# Nanobody design against an acyl carrier protein

The target is an acyl carrier protein from Verrucomicrobiota: MKLEELRATIADLFEIEGSSLTLETPFQDQGVYDSLKVVLLMAELEDQAGLSVPPEKTQELQTLQDILTFAREQGKPIEE

The starting nanobody, numbered sequentially along its chain: QVQLQESGGGLVQAGGSLRLSCAASGSTLNIKAMGWYRQAPGKEREFVAGIFRDGLIAYADSVKGRFTISRDNDTVYLQMNSLKPEDTAVYYCAAFVRSPGSTGRIKKYWGQGTQVTVSS

Co-folded model of the target and the binder:
């Protein structure tokens, strides 16, 4: 999985305009937390990047940068 | 393509119960998850409950302990107990389908919605 594929997946899933989705853009803002979309994203990370995100870590992965850092820590970096 | 058919909405007194159903048809083998969203007048659509193909379940905090989602094949149900006037909304069924191809994109399909009205 490439960085641009991950960006497109997140943009589509969370309904974020692609030009607004930077490395530091939070996927979800204040008030309304959609845990279904989070689990769908974690499933895509496993299917497409081989990343198994522990349940306790899911709340820590709020941006593209968080995912890139996690992938590097797991020895499975997401390349541009 | 996936088509979604909701049923079970209606008018109910506060404290009452309703059970919503959503039947999926078409290319259902690629459905990764199904769930319920709701939209009250003048508000944005919000997540209510979801169920994954593997049986994992998620709820919005506002409905935990009162609502139960379940699935039988390609039909999902939402049992709504202890209903409150603030639960009044149009309830939409959603299906999340992974499109075939290298992009891995997830496509969303929506039902037409079913009205739930909770009177005090």
């Amino acid at each position: 999985m490439k960085l641009e594929e991950l960006r497109a997946t997140i943009a589509d899933l969370f309904e974020i305009e692609g030009s607004s989705l930077t490395l530091e853009t939070p996927f979800q803002d204040q008030g309304v937390y959609d845990s279904l979309k989070v689990v769908l994203l974690m499933a895509e990370l496993e299917d497409q990047a081989g990343l198994s995100v522990p349940p306790e870590k899911t709340q820590e992965l709020q941006t593209l940068q968080d995912i890139l850092t996690f992938a590097r820590e797991q020895g499975k970096p997401i390349e541009e | 393509q996936v088509q979604l058919q909701e049923s079970g909405g209606g008018l109910v007194q506060a404290g009452g119960s309703l059970r919503l159903s959503c039947a999926a048809s078409g290319s259902t083998l690629n459905i990764k998850a199904m769930g319920w969203y709701r939209q009250a007048p003048g508000k944005e659509r919000e997540f209510v409950a979801g169920i994954f193909r593997d049986g994992l379940i998620a709820y919005a905090d506002s409905v935990k302990g009162r609502f139960t989602i379940s699935r039988d094949n390609d039909t999902v149900y939402l049992q709504m107990n202890s209903l409150k006037p603030e639960d009044t909304a149009v309830y939409y069924c959603a299906a999340f389908v992974r499109s075939p191809g290298s992009t891995g994109r997830i496509k969303k399909y929506w039902g037409q919605g079913t009205q739930v009205t909770v009177s005090s």

None of these binders has been made or tested, so every structure and binding effect here is a prediction.

1. How does the starting design respond to A33V in CDR1 together with R98Y in CDR3? It ranks lower, and the start remains the baseline. Originally the binder's Ala33 grazes the target's Leu36 and Leu40, while its Arg98 forms a salt bridge with the target's Glu44. Valine adds bulk, and tyrosine cannot supply arginine's positive charge. Either could matter, but the variant has no reliable modelled pose, and this step cannot separate the swaps.

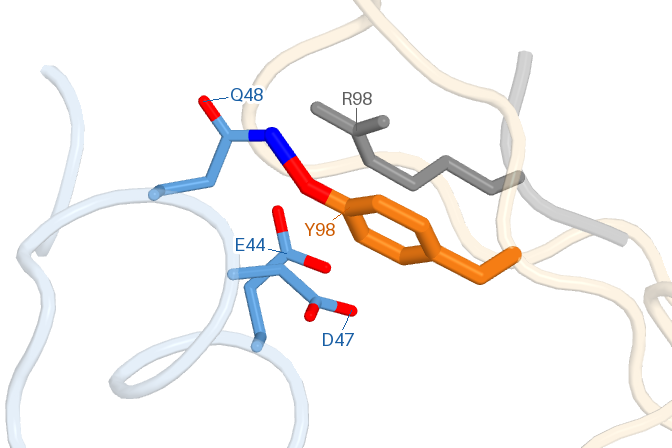
R98Y is shown with the target's Glu44, Asp47 and Gln48, with the old side chain in gray, the new one in orange and target residues in blue. Each close-up shows one of several predicted models, with close polar atoms joined by dashes; some don't hold up in repeat predictions, and the text doesn't count them.

2. What does A33V do by itself? Predicted affinity is lower, so the baseline stays. Again the binder cannot be placed with confidence. Ala33 already reaches the target's Leu36 and Leu40, and there may be no room for the extra methyl groups of a branched side chain. Since this swap is harmful alone, step 1 says little about tyrosine at position 98.

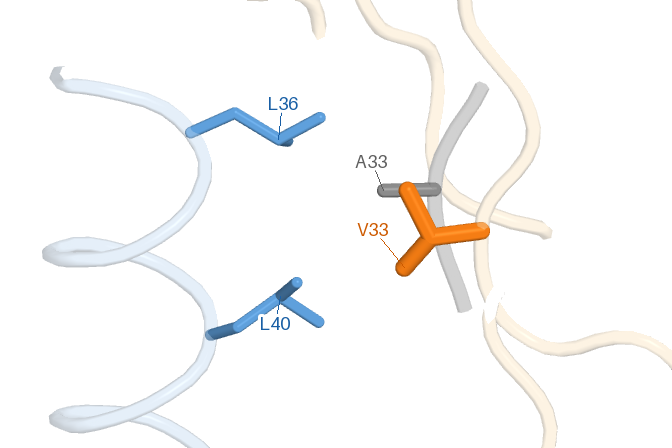
A33V is shown with the target's Leu36 and Leu40.

3. What follows from R105Y and I106A, neighbors in CDR3? The pair ranks lower and is dropped. In the baseline, Arg105 lies against the target's Ala8 and pairs with its Asp12, while Ile106 rests on the target's Glu44. The swaps remove a complementary charge and much of a hydrophobic side chain. Both losses are plausible causes, but the variant's pose is too uncertain to show new contacts, and neither swap is isolated.

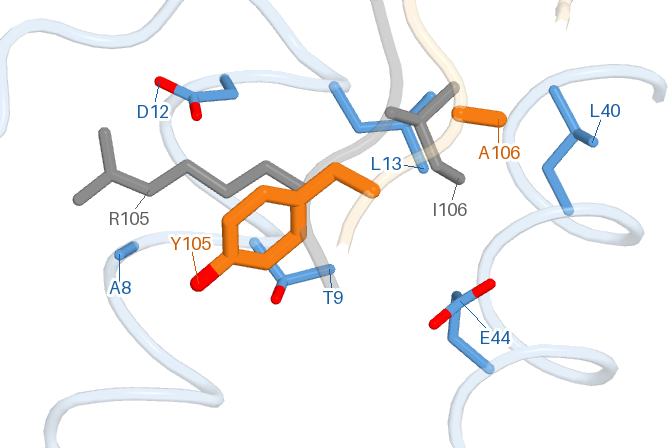
R105Y and I106A, laid onto the earlier design's pose, are shown with the target's Ala8, Asp12, Leu13 and Glu44.

4. How does F52I in CDR2 compare with the baseline? It ranks higher and becomes the new baseline. Phe52 sits against the target's Leu36, Val39 and Leu40; Ile52 keeps Val39 and Leu40 and trades Leu36 for Ala43. Elsewhere, the binder's Ala33 settles against Leu36, and its Arg53 gains a salt bridge to the target's Asp47. A compact, branched side chain seems to fit this hydrophobic stretch of helix better than a flat ring, perhaps letting nearby residues move closer.

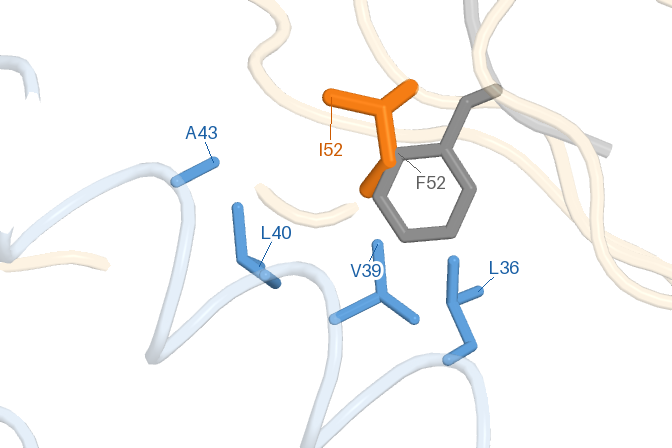
F52I is shown with the target's Leu36, Val39, Leu40 and Ala43.

5. What is the effect of G104F in CDR3? Predicted affinity is higher, and the swap is carried forward. Gly104 has no lasting contact with the target. Phe104 nestles against the target's Met1, Glu5 and Gln48, and its backbone makes a hydrogen bond to the target's Thr9. Even polar residues such as glutamate and glutamine have carbon stems that a ring can cover. The added surface probably outweighs the contact that the binder's Ala33 loses with the target's Leu40.

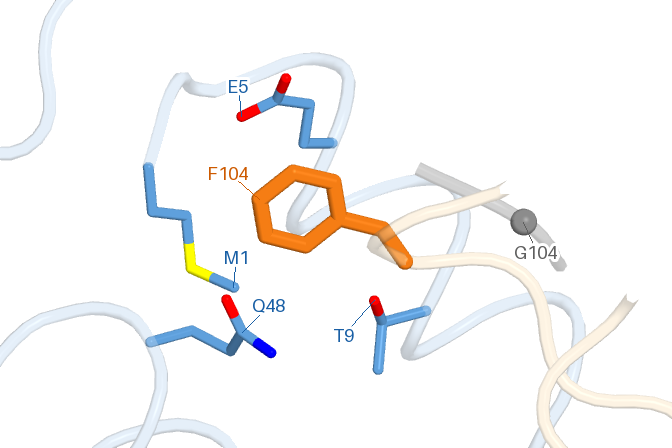
G104F, with the old binder laid onto the new pose, is shown with the target's Met1, Glu5, Thr9 and Gln48.

6. How does the design fare with G50W in CDR2? It ranks far lower, leaving the baseline unchanged. Gly50 only brushes the target's Leu36. Trp50 presses against the target's Ser35, Leu36 and Val39 and hydrogen-bonds to Ser35, while the binder's Lys32 gains a salt bridge to the target's Asp47. However, the binder's framework loses packing: Tyr37 against the target's Asp34, and Phe47 against Leu36. The large ring likely acts as a wedge, making its own contacts at the expense of better ones.

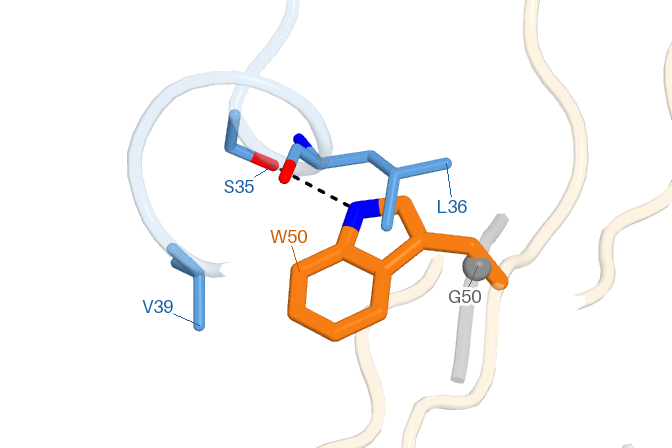
G50W is shown with the target's Ser35, Leu36 and Val39.

7. What happens with L29S and K32R, both in CDR1? Together they rank higher, and both enter the baseline. Neither leucine nor serine at position 29 holds a contact with the target. Lys32 lies on the target's Leu40 and pairs with its Glu44; Arg32 keeps only the salt bridge. The binder's Ala33 shifts its packing from the target's Leu36 to Leu40, and its Arg98 gains a salt bridge to the target's Asp47. Better charge pairing along this acidic stretch may explain the gain, but neither swap can claim it alone.

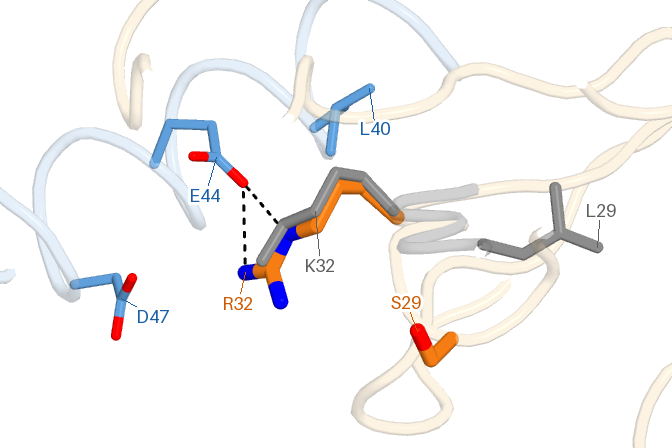
K32R and L29S are shown with the target's Leu40, Glu44 and Asp47.

8. Where does T103P in CDR3 leave the design? Its predicted affinity is lower, and the baseline keeps threonine. Thr103 skims the target's Glu44 and Gln48, whereas Pro103 leans on the target's Glu5. The binder's Phe104 loses its own contact with Glu5, and its Ile106 loses the target's Leu13, although the framework's Arg45 gains a salt bridge to the target's Glu15. Proline restricts the backbone, and in this sequence it appears to shift the loop away from useful packing.

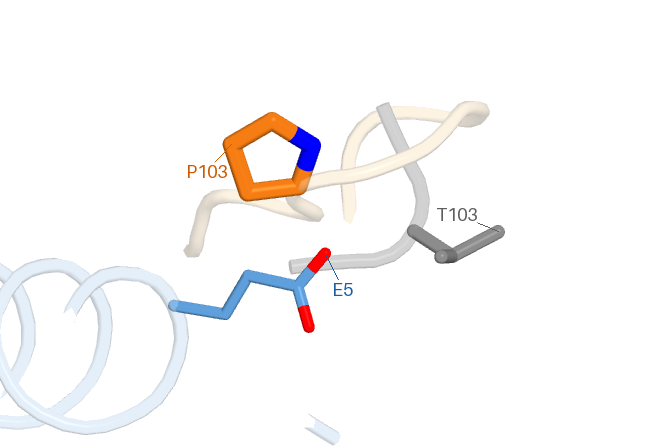
T103P, with the old binder laid onto the new pose, is shown with the target's Glu5.

9. What comes of combining G35N in CDR1 with T103A in CDR3? The variant ranks far lower and is set aside. No trustworthy pose emerges. In the baseline, Gly35 just reaches the target's Leu36, and Thr103 lightly touches its Glu44 and Gln48. Asparagine could crowd a polar group against the leucine, while alanine could alter the loop. The slight original contacts do not establish which swap causes so large a drop.

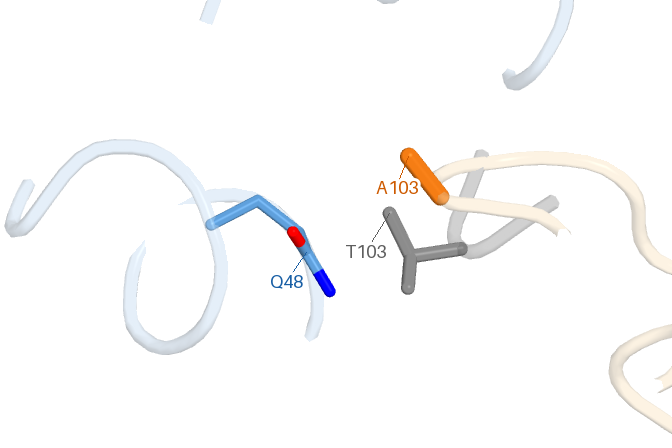
T103A, laid onto the earlier design's pose, is shown with the target's Gln48.

10. How does T103P perform alongside S99N, also in CDR3? This combination ranks higher, and both swaps are kept. Position 99 has no persistent target contact as serine or asparagine. In place of threonine's light touches, Pro103 makes a backbone hydrogen bond to the target's Gln48, and the binder's Phe104 gains a hydrogen bond between its backbone and that of the target's Thr9. The only difference from step 8 is Asn99, which may help the proline-containing loop adopt a better shape. S99N is not tried alone, so its value without proline is unknown.

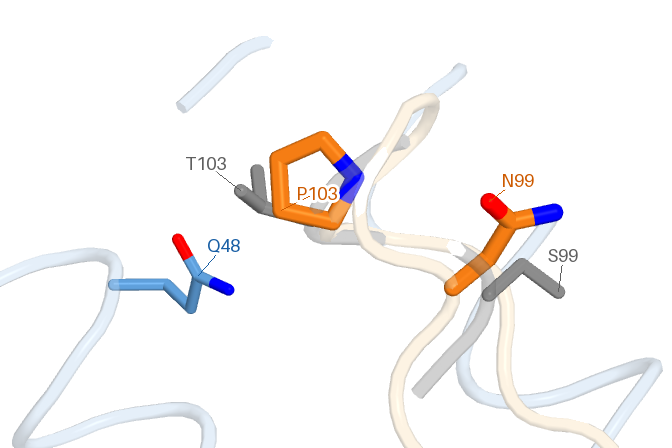
T103P and S99N are shown with the target's Gln48.

11. What does L56D in CDR2 do to the ranking? It stays about the same, and the baseline retains leucine. Leu56 rests against the target's Val39, which Asp56 scarcely reaches. Replacing a hydrophobic side chain with a short, charged one at no clear cost suggests that this contact is peripheral and contributes little.

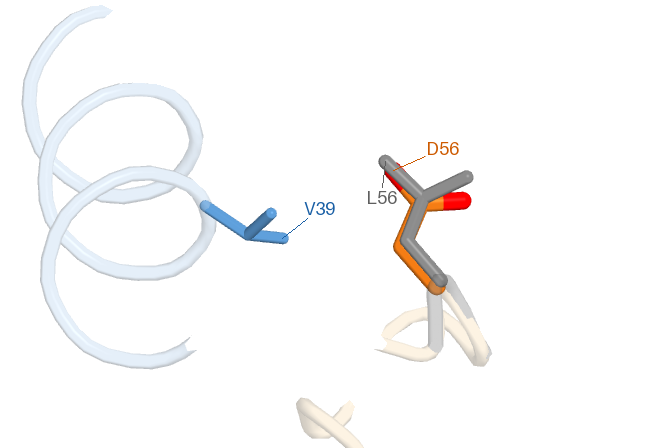
L56D is shown with the target's Val39.

12. How does F104R in CDR3 turn out? Predicted affinity is far lower, so phenylalanine stays. Arg104 touches the target's Glu5 but gives up the packing on its Met1 and Gln48 and the hydrogen bonding to its Thr9. The binder's Pro103 also loses its bond to Gln48, and its Phe96 loses the target's Leu13 and Leu36, while its Arg105 gains packing against the target's Asp12. Together with step 5, this suggests that the ring anchors CDR3 in a way that neither glycine nor a flexible, charged chain can, despite the acidic surroundings.

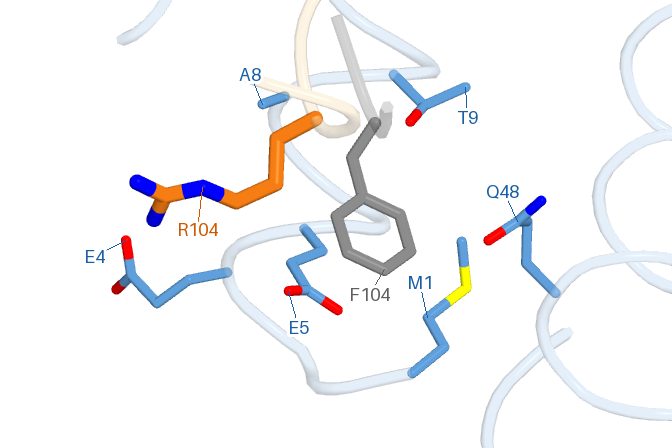
F104R is shown with the target's Met1, Glu5, Thr9 and Gln48.

13. What about G101Y, in the same loop? Predicted affinity is essentially unchanged, and the swap is not adopted. Neither Gly101 nor Tyr101 stays in contact with the target. Unlike the ring at position 104, this one apparently finds no surface to cover.

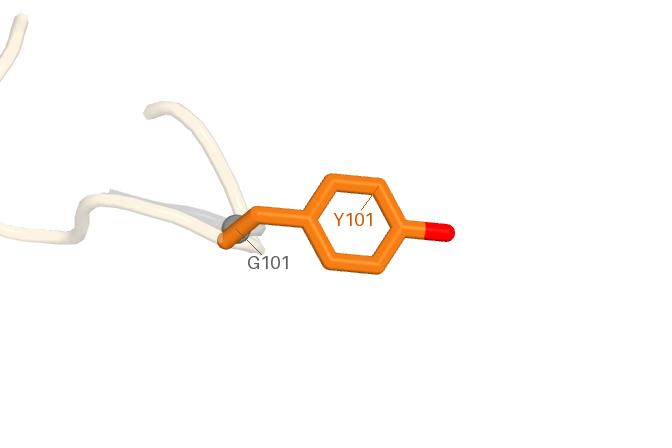
G101Y is shown with no target residue near enough to be drawn.

14. What results from G50K with I52L in CDR2? The design ranks far lower, and the baseline holds. Its placement on the target becomes uncertain. Before the swaps, Gly50 grazes the target's Leu36, and Ile52 fits against its Val39 and Leu40. Lysine brings length and charge to a hydrophobic spot, while leucine moves the side chain's branch point. Step 6 makes crowding at position 50 a reasonable suspect, but I52L could contribute too.

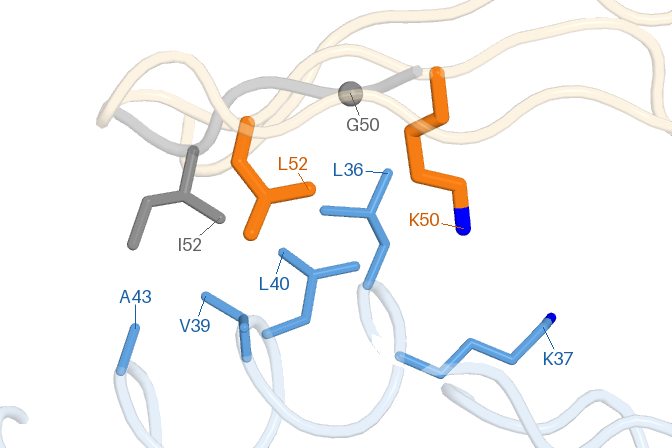
I52L and G50K are shown with the target's Leu36, Val39, Leu40 and Ala43.

15. Where does L56D rank when paired with I57T in CDR2? It ranks about level with the baseline, and neither swap is kept. Asp56 again loosens the contact with the target's Val39. Thr57 brushes that valine, whereas Ile57 has no regular contact, and the binder's Phe96 loses the target's Leu13. Since L56D alone is also neutral, this edge of CDR2 seems tolerant of polar residues.

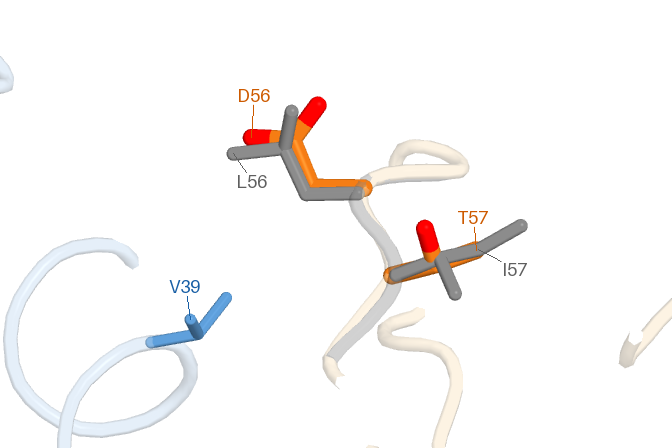
L56D and I57T are shown with the target's Val39.

16. How do R32Q in CDR1 and I52V in CDR2 fare together? Predicted affinity is lower, and both are discarded. Neutral Gln32 cannot form arginine's salt bridge with the target's Glu44 and only skims that residue and Leu40. Val52 preserves the contacts with the target's Val39 and Leu40, though with a smaller side chain. The binder's Pro103 also loses its hydrogen bond to the target's Gln48. The missing charge is a plausible cause, but the swaps are not separated.

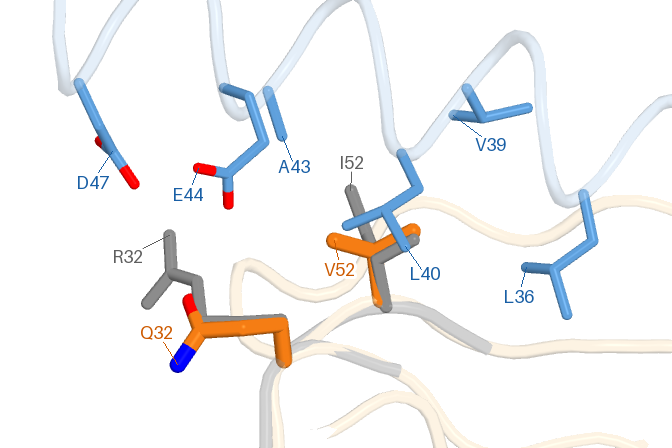
I52V and R32Q are shown with the target's Val39, Leu40, Glu44 and Asp47.

17. What is the result of L56I in CDR2 with K108R in CDR3? The ranking barely moves, so the baseline stands. Ile56 meets the target's Val39 as leucine does. Arg108 retains lysine's salt bridge to the target's Glu15 and adds packing there, but remains near the like charge of the target's Lys37. The binder's Phe96 loses the target's Leu13. These conservative swaps seem to leave the overall balance intact.

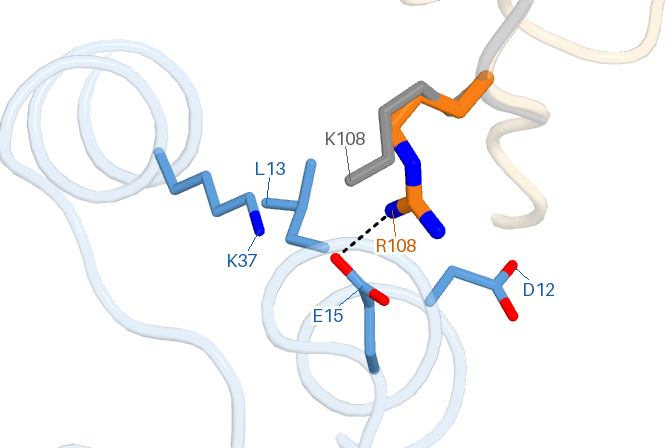
K108R is shown with the target's Asp12, Leu13, Glu15 and Lys37.

The best design comes from step 10 and carries L29S, K32R, F52I, S99N, T103P and G104F. It ranks far higher than the start, with a confidently predicted interface: QVQLQESGGGLVQAGGSLRLSCAASGSTSNIRAMGWYRQAPGKEREFVAGIIRDGLIAYADSVKGRFTISRDNDTVYLQMNSLKPEDTAVYYCAAFVRNPGSPFRIKKYWGQGTQVTVSS

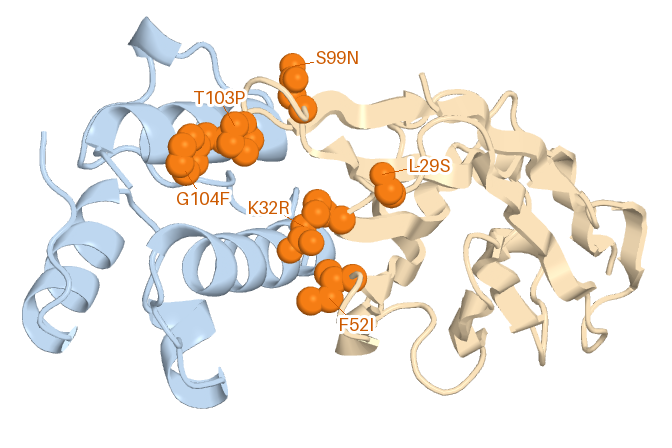
The final complex is shown with the target in pale blue, the binder in pale orange and side chains that differ from the start as orange spheres.

For this target, the predictions favor a close hydrophobic fit over its Leu36, Val39 and Leu40. The binder supplies this through Ala33, Phe47, Ile52 and Phe96, with Tyr37 hydrogen-bonding to the target's adjacent Asp34. Isoleucine is preferred to phenylalanine at binder position 52. Keep Ala33 and Gly50 small, and probably Gly35 too, since every variant enlarging one of them ranks lower.

Around that core, the predictions favor positive side chains facing the target's acids: Arg32 and Arg98 toward Glu44, Arg98 also toward Asp47, Arg105 toward Asp12, and Lys108 toward Glu15. Support for these comes from modelled contacts and combined swaps, so their individual worth is uncertain.

In CDR3, the favored anchor is Phe104, covering the target's Met1, Glu5 and Gln48, with Ile106 against the target's Leu13 and Glu44. Avoid arginine at binder position 104, and use Pro103 together with Asn99. The swaps tried at binder positions 56, 57, 101 and 108 offer little change in predicted affinity.